The target is a protein from Physalacriaceae related to nuclear receptor 2C2-associated protein.

Target sequence: MPLAGPETCWTSQQGLPQFVQLAFPATTSPQTLSITFQGGFVGTECHLQVPDEAGKWTTAQTVYPEDVNRAQEFELDPAKFHEISALKIVMVASSDFFGRITIYNIELR

Starting nanobody (VHH), numbered sequentially rather than by an antibody scheme: EVQLVESGGGLVQAGGSLRLSCVASGIDIDKAYMAWYRQPPGNERDWVATIVRRRTIYADSVKGRFTVSRDNAKNTLYLQMNSLEPEDTATYYCWDILNDIWGQGTLVTVSS

Here is the predicted structure of the unmutated complex.
Amino acid sequence: MPLAGPETCWTSQQGLPQFVQLAFPATTSPQTLSITFQGGFVGTECHLQVPDEAGKWTTAQTVYPEDVNRAQEFELDPAKFHEISALKIVMVASSDFFGRITIYNIELR
Amino acid sequence: EVQLVESGGGLVQAGGSLRLSCVASGIDIDKAYMAWYRQPPGNERDWVATIVRRRTIYADSVKGRFTVSRDNAKNTLYLQMNSLEPEDTATYYCWDILNDIWGQGTLVTVSS
Repeated sequence: MPLAGPETCWTSQQGLPQFVQLAFPATTSPQTLSITFQGGFVGTECHLQVPDEAGKWTTAQTVYPEDVNRAQEFELDPAKFHEISALKIVMVASSDFFGRITIYNIELR
Repeated sequence: EVQLVESGGGLVQAGGSLRLSCVASGIDIDKAYMAWYRQPPGNERDWVATIVRRRTIYADSVKGRFTVSRDNAKNTLYLQMNSLEPEDTATYYCWDILNDIWGQGTLVTVSS
């Protein structure tokens, strides 16, 4: 589920991991993931998981966002992100000492 | 397949100490992304500590009293709990984050 724009945000409690799960109404093959964090509360190591044939979440790709306020784009491996029904973003590191993460926006194209 | 087994829980007086163990199989504990969580009776699971690579972070409520360590030869993760308080009473779980595997838990009861 994509998060809303700048007038809303998602803020985690303390602790790691934190995750956001997106479910799609139909399967999709996204090429780019765009994430906007709040600087200081950035998920600096994100494991992008998709369901395998058994429905188990499997890491398809890992991305390492920078500790900045601006939208950051990551190219997705087309072999791994073909006709996926859902995406789970597992954030295992944060620029915040207590593992807090704030996301303003997530988009898939 | 990954399996996690917690042990070491029990009844302890306030101010006491316990060491919990989480024995792993099917993964290399040294490289795993692990966490300790606890579930007080009738409540949701609360975060205790997260171990990513060689870094550990702790919840405010346990910082300075709890310490995580590893024994790679035994493929075991430990939670040393000191200065226990009745509020620490819970079932304690270890969690393999990326595989989403939990152990069955070990109960810690802290009496006054």

All structures and binding changes here are computational predictions, and none has been confirmed by measurement.

Where Y33H and I57M are made in the starting sequence, predicted affinity falls steeply. The binder's Tyr33 (CDR1) originally hydrogen-bonds to target Glu45 and lies against Val92, while its Ile57 (CDR2) contacts target Leu16. A shorter ring and a more flexible chain may fit these sites poorly, but the design cannot be placed reliably on the target, and the parent sequence is retained.

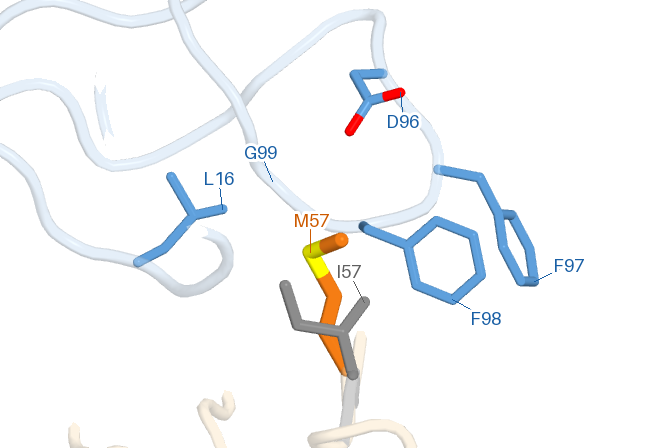
I57M near target Leu16, Phe97 and Phe98, with the old side chain in gray, the new one in orange and target residues in blue. Dashes in these pictures mark polar contacts in a single prediction; the text goes by what most predictions agree on, which may be fewer bonds.

Y33I, R55K and I57T together bring a predicted gain in complex formation. Binder Ile33 gives up the hydrogen bond to target Glu45 and rests against His47 and Val92, and binder Val52 now also reaches Val92. In CDR2, Thr57 keeps the contact with target Leu16, and Lys55 grazes target Ser94, where arginine had no stable partner. Better nonpolar packing around Val92 is a plausible cause, although no mutation is isolated. This design becomes the parent sequence.

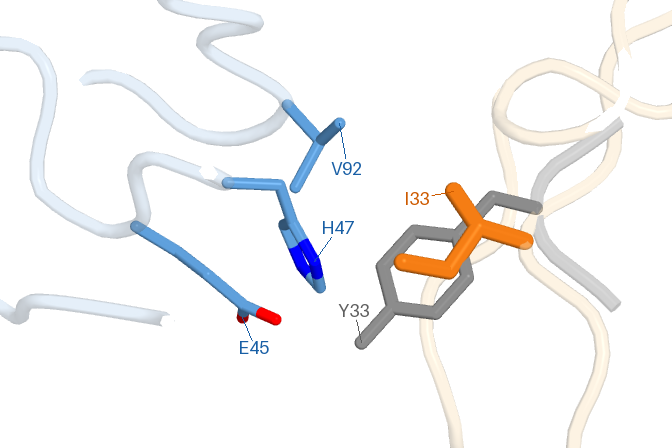
Y33I beside target Glu45, His47 and Val92.

The I33Y, R53P design is predicted to grip the target more loosely than its parent. Binder Tyr33 restores the hydrogen bond to target Glu45 and contacts His47 and Val92, but proline at CDR2 position 53 abolishes the salt bridge from arginine to Glu45. The neutral hydrogen bond may not compensate for the lost charge pair, and proline may also constrain the loop.

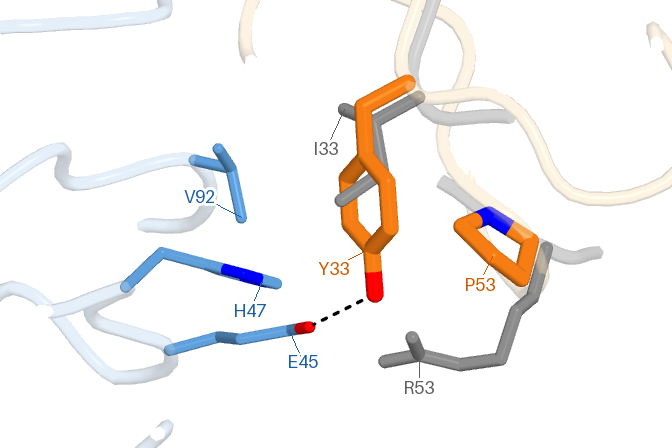
I33Y and R53P with target Glu45, His47 and Val92.

I97V, L98N and N99Q, all in CDR3, produce a large predicted regression from the parent sequence. In the parent, binder Ile97 sits against target Pro17, Leu98 lies on target His47 and hydrogen-bonds through its backbone to Gln49, and Asn99 brushes target Lys56. The mutations reduce the loop's nonpolar surface, which may be why no dependable binding mode emerges.

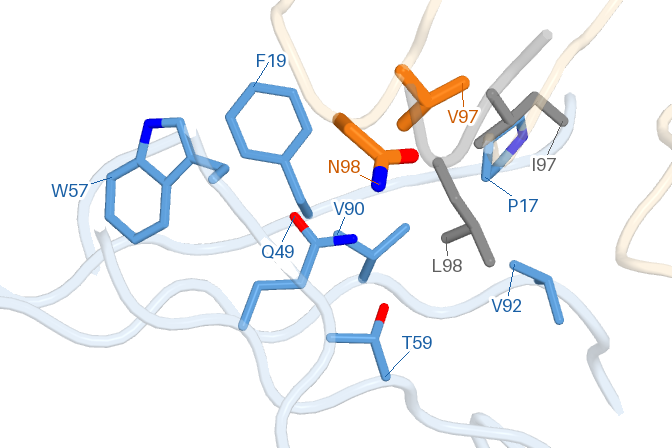
L98N and I97V near target Pro17, Gln49 and Val90.

For this binder, T50V, L98K and N99H are expected to hinder binding severely. The parent's Thr50 (CDR2) contacts target Leu16 and hydrogen-bonds to its backbone. Valine cannot form that bond, lysine brings a charge to the leucine site on target His47, and histidine adds a ring near target Lys56. The modelled orientation is too uncertain to separate these effects.

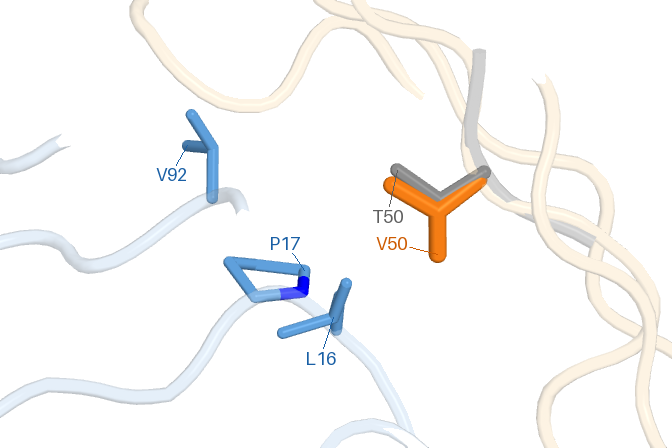
T50V overlaid on the parent complex near target Leu16, Pro17 and Val92.

R53K with L98W is computed to be strongly destabilizing for binding. Lysine keeps the positive charge but lacks the guanidinium group with which binder Arg53 engages target Glu45, and tryptophan is much bulkier than the leucine on target His47. Either could disturb the fit, and the new contacts cannot be established.

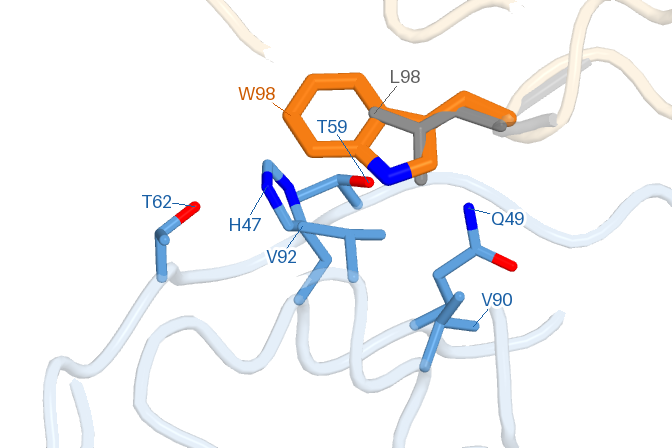
L98W overlaid on the parent complex near target His47, Gln49 and Val90.

With T50S, R53Q and I97F, predicted affinity drops sharply. Serine lacks the methyl group of binder Thr50 beside target Leu16, glutamine cannot form the salt bridge to target Glu45, and phenylalanine may crowd target Pro17. Three contact sites change at once, and the design has no well-defined position on the target.

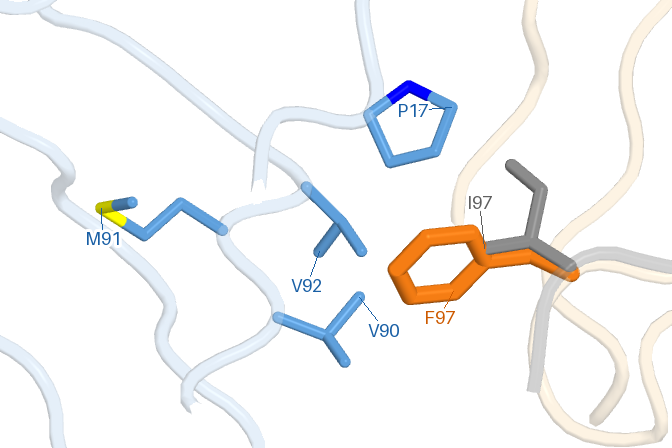
I97F overlaid on the parent complex near target Pro17, Val90 and Val92.

I33V and V52L lead to a large predicted loss in complex formation. Binder Val33 still touches target Val92 but no longer reaches His47, while the longer Leu52 in CDR2 contacts target Glu45 as well as Val92. Framework Trp47 of the binder also gains a contact with target Phe98. The result suggests that the distribution of bulk around Val92 matters, since lengthening one side chain does not make up for shortening its neighbor.

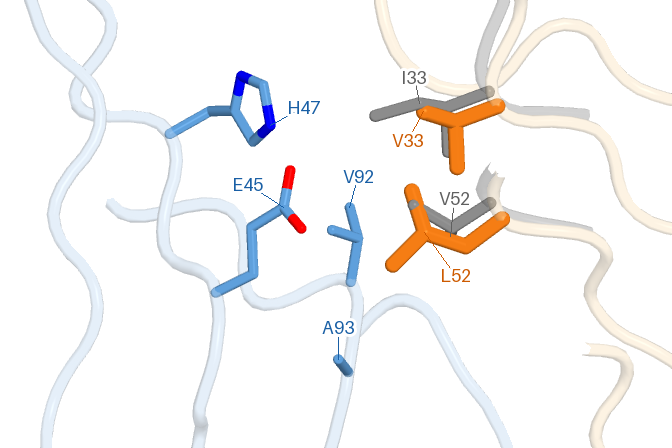
V52L and I33V with target Glu45, His47 and Val92.

The modelled grip of the T50F, I97T, L98S design is far looser than the parent's. Phenylalanine puts a large ring where binder Thr50 meets target Leu16, and small polar residues replace the aliphatic pair on target Pro17 and His47. Crowding and lost hydrophobic contact are both possible, but no trustworthy complex is obtained.

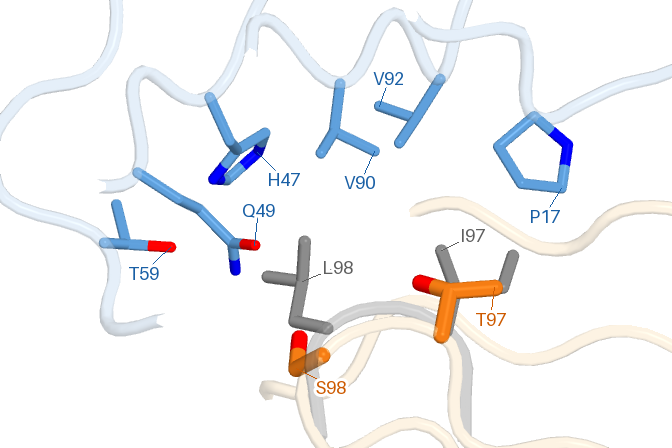
L98S and I97T overlaid on the parent complex near target Pro17, His47 and Val90.

T50Y, K55S and N99Y leave predicted binding far below that of the parent sequence. Binder Lys55 and Asn99 have only glancing contacts to lose, with target Ser94 and Lys56 respectively, whereas Thr50 lies directly against target Leu16. An oversized residue at position 50 is therefore a reasonable suspect, though the geometry remains unresolved.

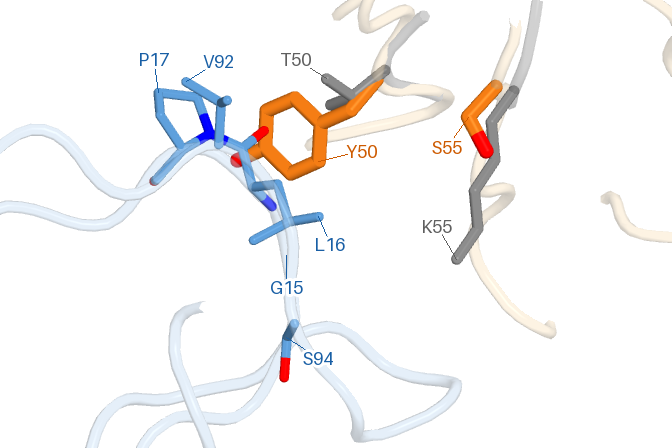
T50Y and K55S overlaid on the parent complex near target Leu16, Pro17 and Ser94.

I33G, R53Y and K55R are predicted to impair binding greatly. Glycine removes the binder side chain that covers target His47 and Val92, and tyrosine removes the charge paired with target Glu45. Position 55 merely returns to its starting residue, so the first two mutations more readily explain why this design finds no clear binding mode.

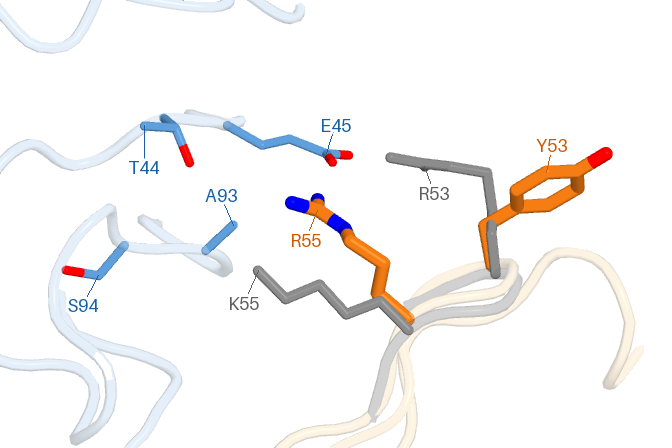
K55R and R53Y overlaid on the parent complex near target Glu45 and Ser94.

I97Y alone is computed to destabilize the complex severely. The contact between binder Ile97 and target Pro17 gives way to an arrangement too uncertain to interpret. Because nothing else changes, the loss can be assigned to this mutation, and the likely inference is that a site suited to a compact aliphatic side chain does not accommodate a large phenolic ring.

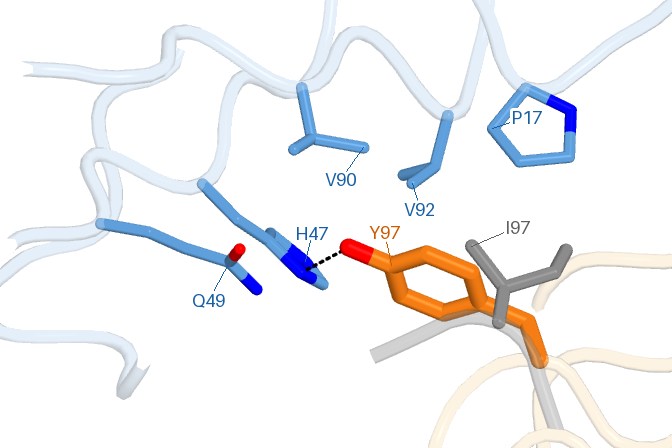
I97Y near target Pro17, Val90 and Val92.

Where I29L and L98N are introduced, predicted affinity declines steeply. Binder Ile29 (CDR1) has no persistent target contact, whereas asparagine makes the leucine site on target His47 polar. The design cannot be positioned with certainty. L98N is the more direct explanation, although I29L could alter the shape of CDR1.

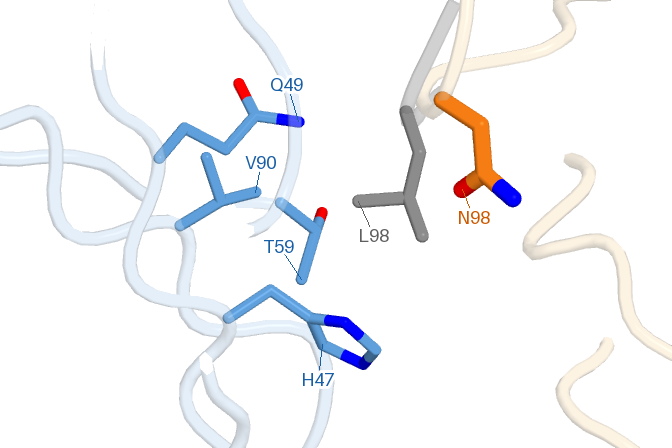
L98N overlaid on the parent complex near target His47, Gln49 and Val90.

T56I and Y58W, both in CDR2, yield a predicted gain in complex formation. Binder position 56 has no stable target contact before or after. Trp58 lightly touches target Phe98, which tyrosine did not, and binder Trp47 now rests against Phe98 too. A small aromatic cluster may help, but the Trp47 contact also appears in the much weaker I33V, V52L design, so the contacts explain the gain only partly. Both mutations enter the parent sequence.

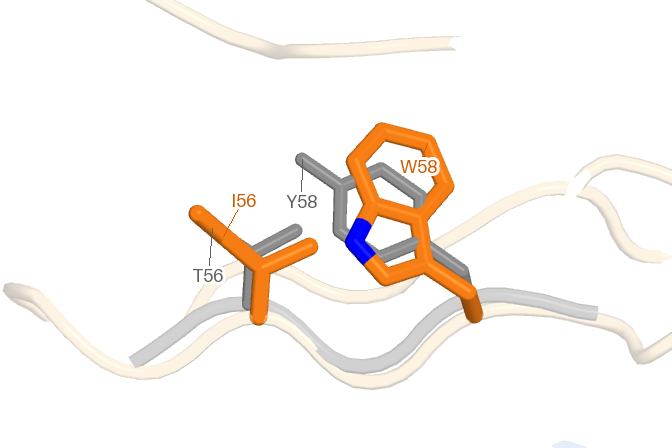
Y58W and T56I, with no target residue near enough to be drawn.

The I97F, L98Y design is expected to hold the target much more loosely than the new parent. Aromatic rings replace both branched CDR3 side chains that lie on target Pro17 and His47, and the complex becomes poorly defined. As with I97Y, added bulk appears not to suit this surface.

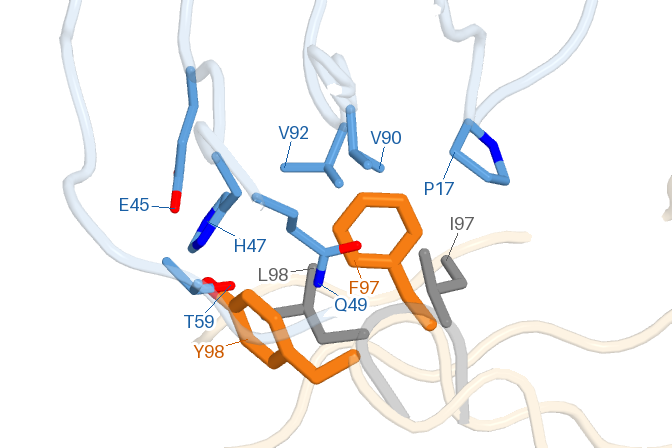
L98Y and I97F overlaid on the parent complex near target Pro17, His47 and Val90.

I33Y with T57S is a large predicted step back from the parent sequence. Binder Tyr33 again hydrogen-bonds to target Glu45 and contacts His47 and Val92, but binder Val52 loses its contact with Val92. Ser57, one methyl group smaller than threonine, only skims target Leu16. Arg53 is unmutated here, so the added hydrogen bond appears insufficient to offset thinner nonpolar packing.

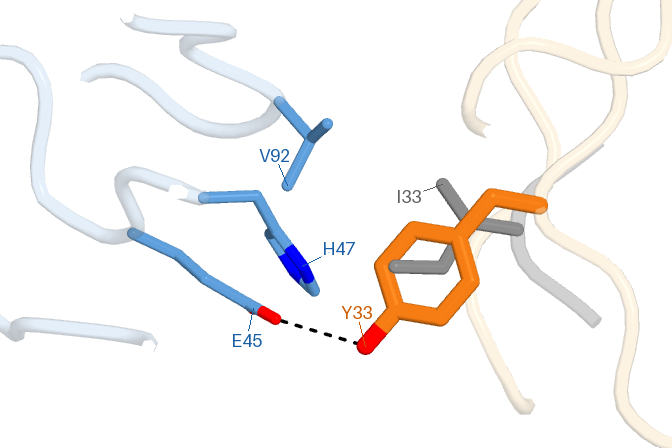
I33Y beside target Glu45, His47 and Val92.

For this binder, T50V alone is predicted to help binding. Val50 keeps the contact with target Leu16 but cannot hydrogen-bond to its backbone. Binder Trp47 also loses a hydrogen bond that it makes to this backbone in the parent, while framework Tyr37 gains one. Valine has the shape of threonine and may suit the leucine side chain better, with Tyr37 meeting the polar requirement. The earlier loss with T50V, L98K and N99H thus probably stems from the CDR3 mutations. T50V is carried forward.

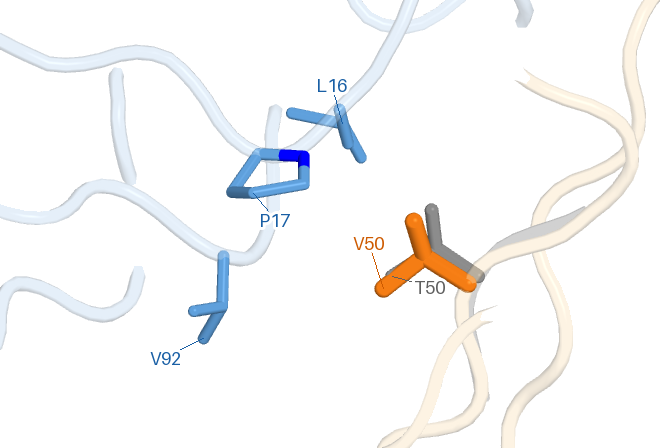
T50V near target Leu16, Pro17 and Val92.

I33L, T57I and L98R are together computed to be highly destabilizing for binding. In the current parent, binder Leu98 contacts target Val90 as well as His47, a setting that probably disfavors charged arginine. Leucine changes the branching of binder Ile33 against target His47 and Val92, and isoleucine restores the starting residue beside target Leu16. No reliable structure distinguishes their contributions.

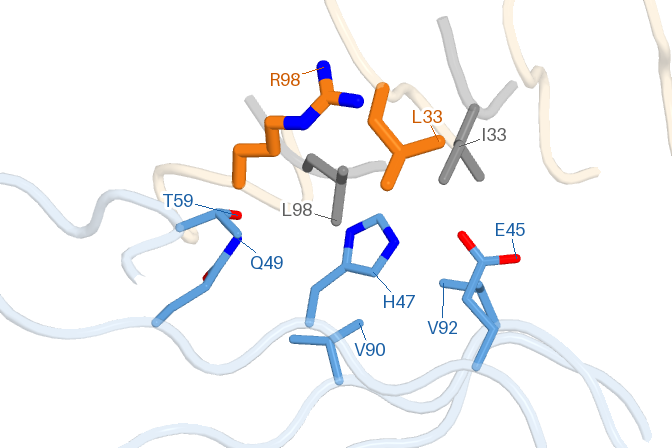
L98R and I33L overlaid in one view with target His47, Val90 and Val92.

With I33L and T57N, predicted affinity falls far below the parent's, and the binder's placement is again uncertain. Leucine may not reproduce the fit of β-branched Ile33 on target His47 and Val92, while asparagine offers target Leu16 a polar amide in place of threonine's methyl group. Neither mutation is tested alone, and the parent sequence stands.

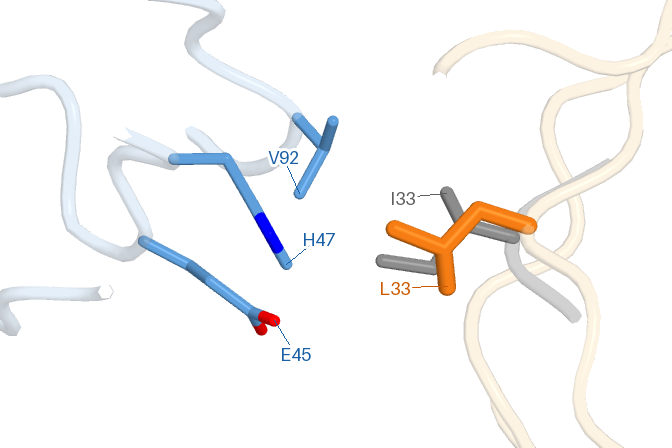
I33L beside target Glu45, His47 and Val92.

The best design overall carries Y33I, T50V, R55K, T56I, I57T and Y58W. It is predicted to bind far better than the starting nanobody, and its interface is modelled with confidence.

Final sequence: EVQLVESGGGLVQAGGSLRLSCVASGIDIDKAIMAWYRQPPGNERDWVAVIVRRKITWADSVKGRFTVSRDNAKNTLYLQMNSLEPEDTATYYCWDILNDIWGQGTLVTVSS

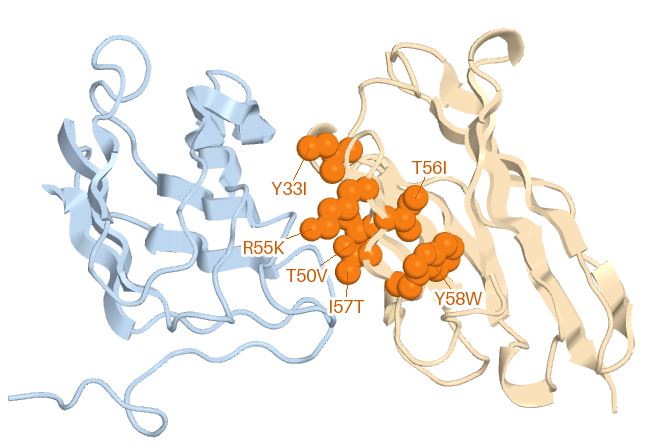
The final complex, with the target in pale blue, the binder in pale orange and side chains that differ from the start as orange spheres.

For this target, the predictions favor closely fitted, medium-sized nonpolar side chains supported by a few polar contacts. Target Leu16 is enclosed by binder Trp47, Val50 and Thr57, with Tyr37 hydrogen-bonding to its backbone, and valine is preferred to threonine at position 50. Target Pro17 takes binder Ile97 and Trp95, the latter also reaching target Phe19. Target His47, Val90 and Val92 are covered by binder Ile33, Val52 and Leu98, whose backbone hydrogen-bonds to target Gln49. Arginine at binder position 53 provides the salt bridge to target Glu45. Target Phe98 is met by binder Trp47 and Asp60, and target Phe97 by binder Lys63, while the Ile56 and Trp58 pair is favored despite little direct contact.

The predictions disfavor aromatic residues at binder positions 50, 97 and 98, polar or charged replacements for Leu98, smaller or differently shaped residues at position 33, and the loss of Arg53. They also give no support to trading nonpolar packing for an extra hydrogen bond to target Glu45. Only the benefit of T50V and the cost of I97Y rest on single mutations, and the other preferences are inferred from combinations.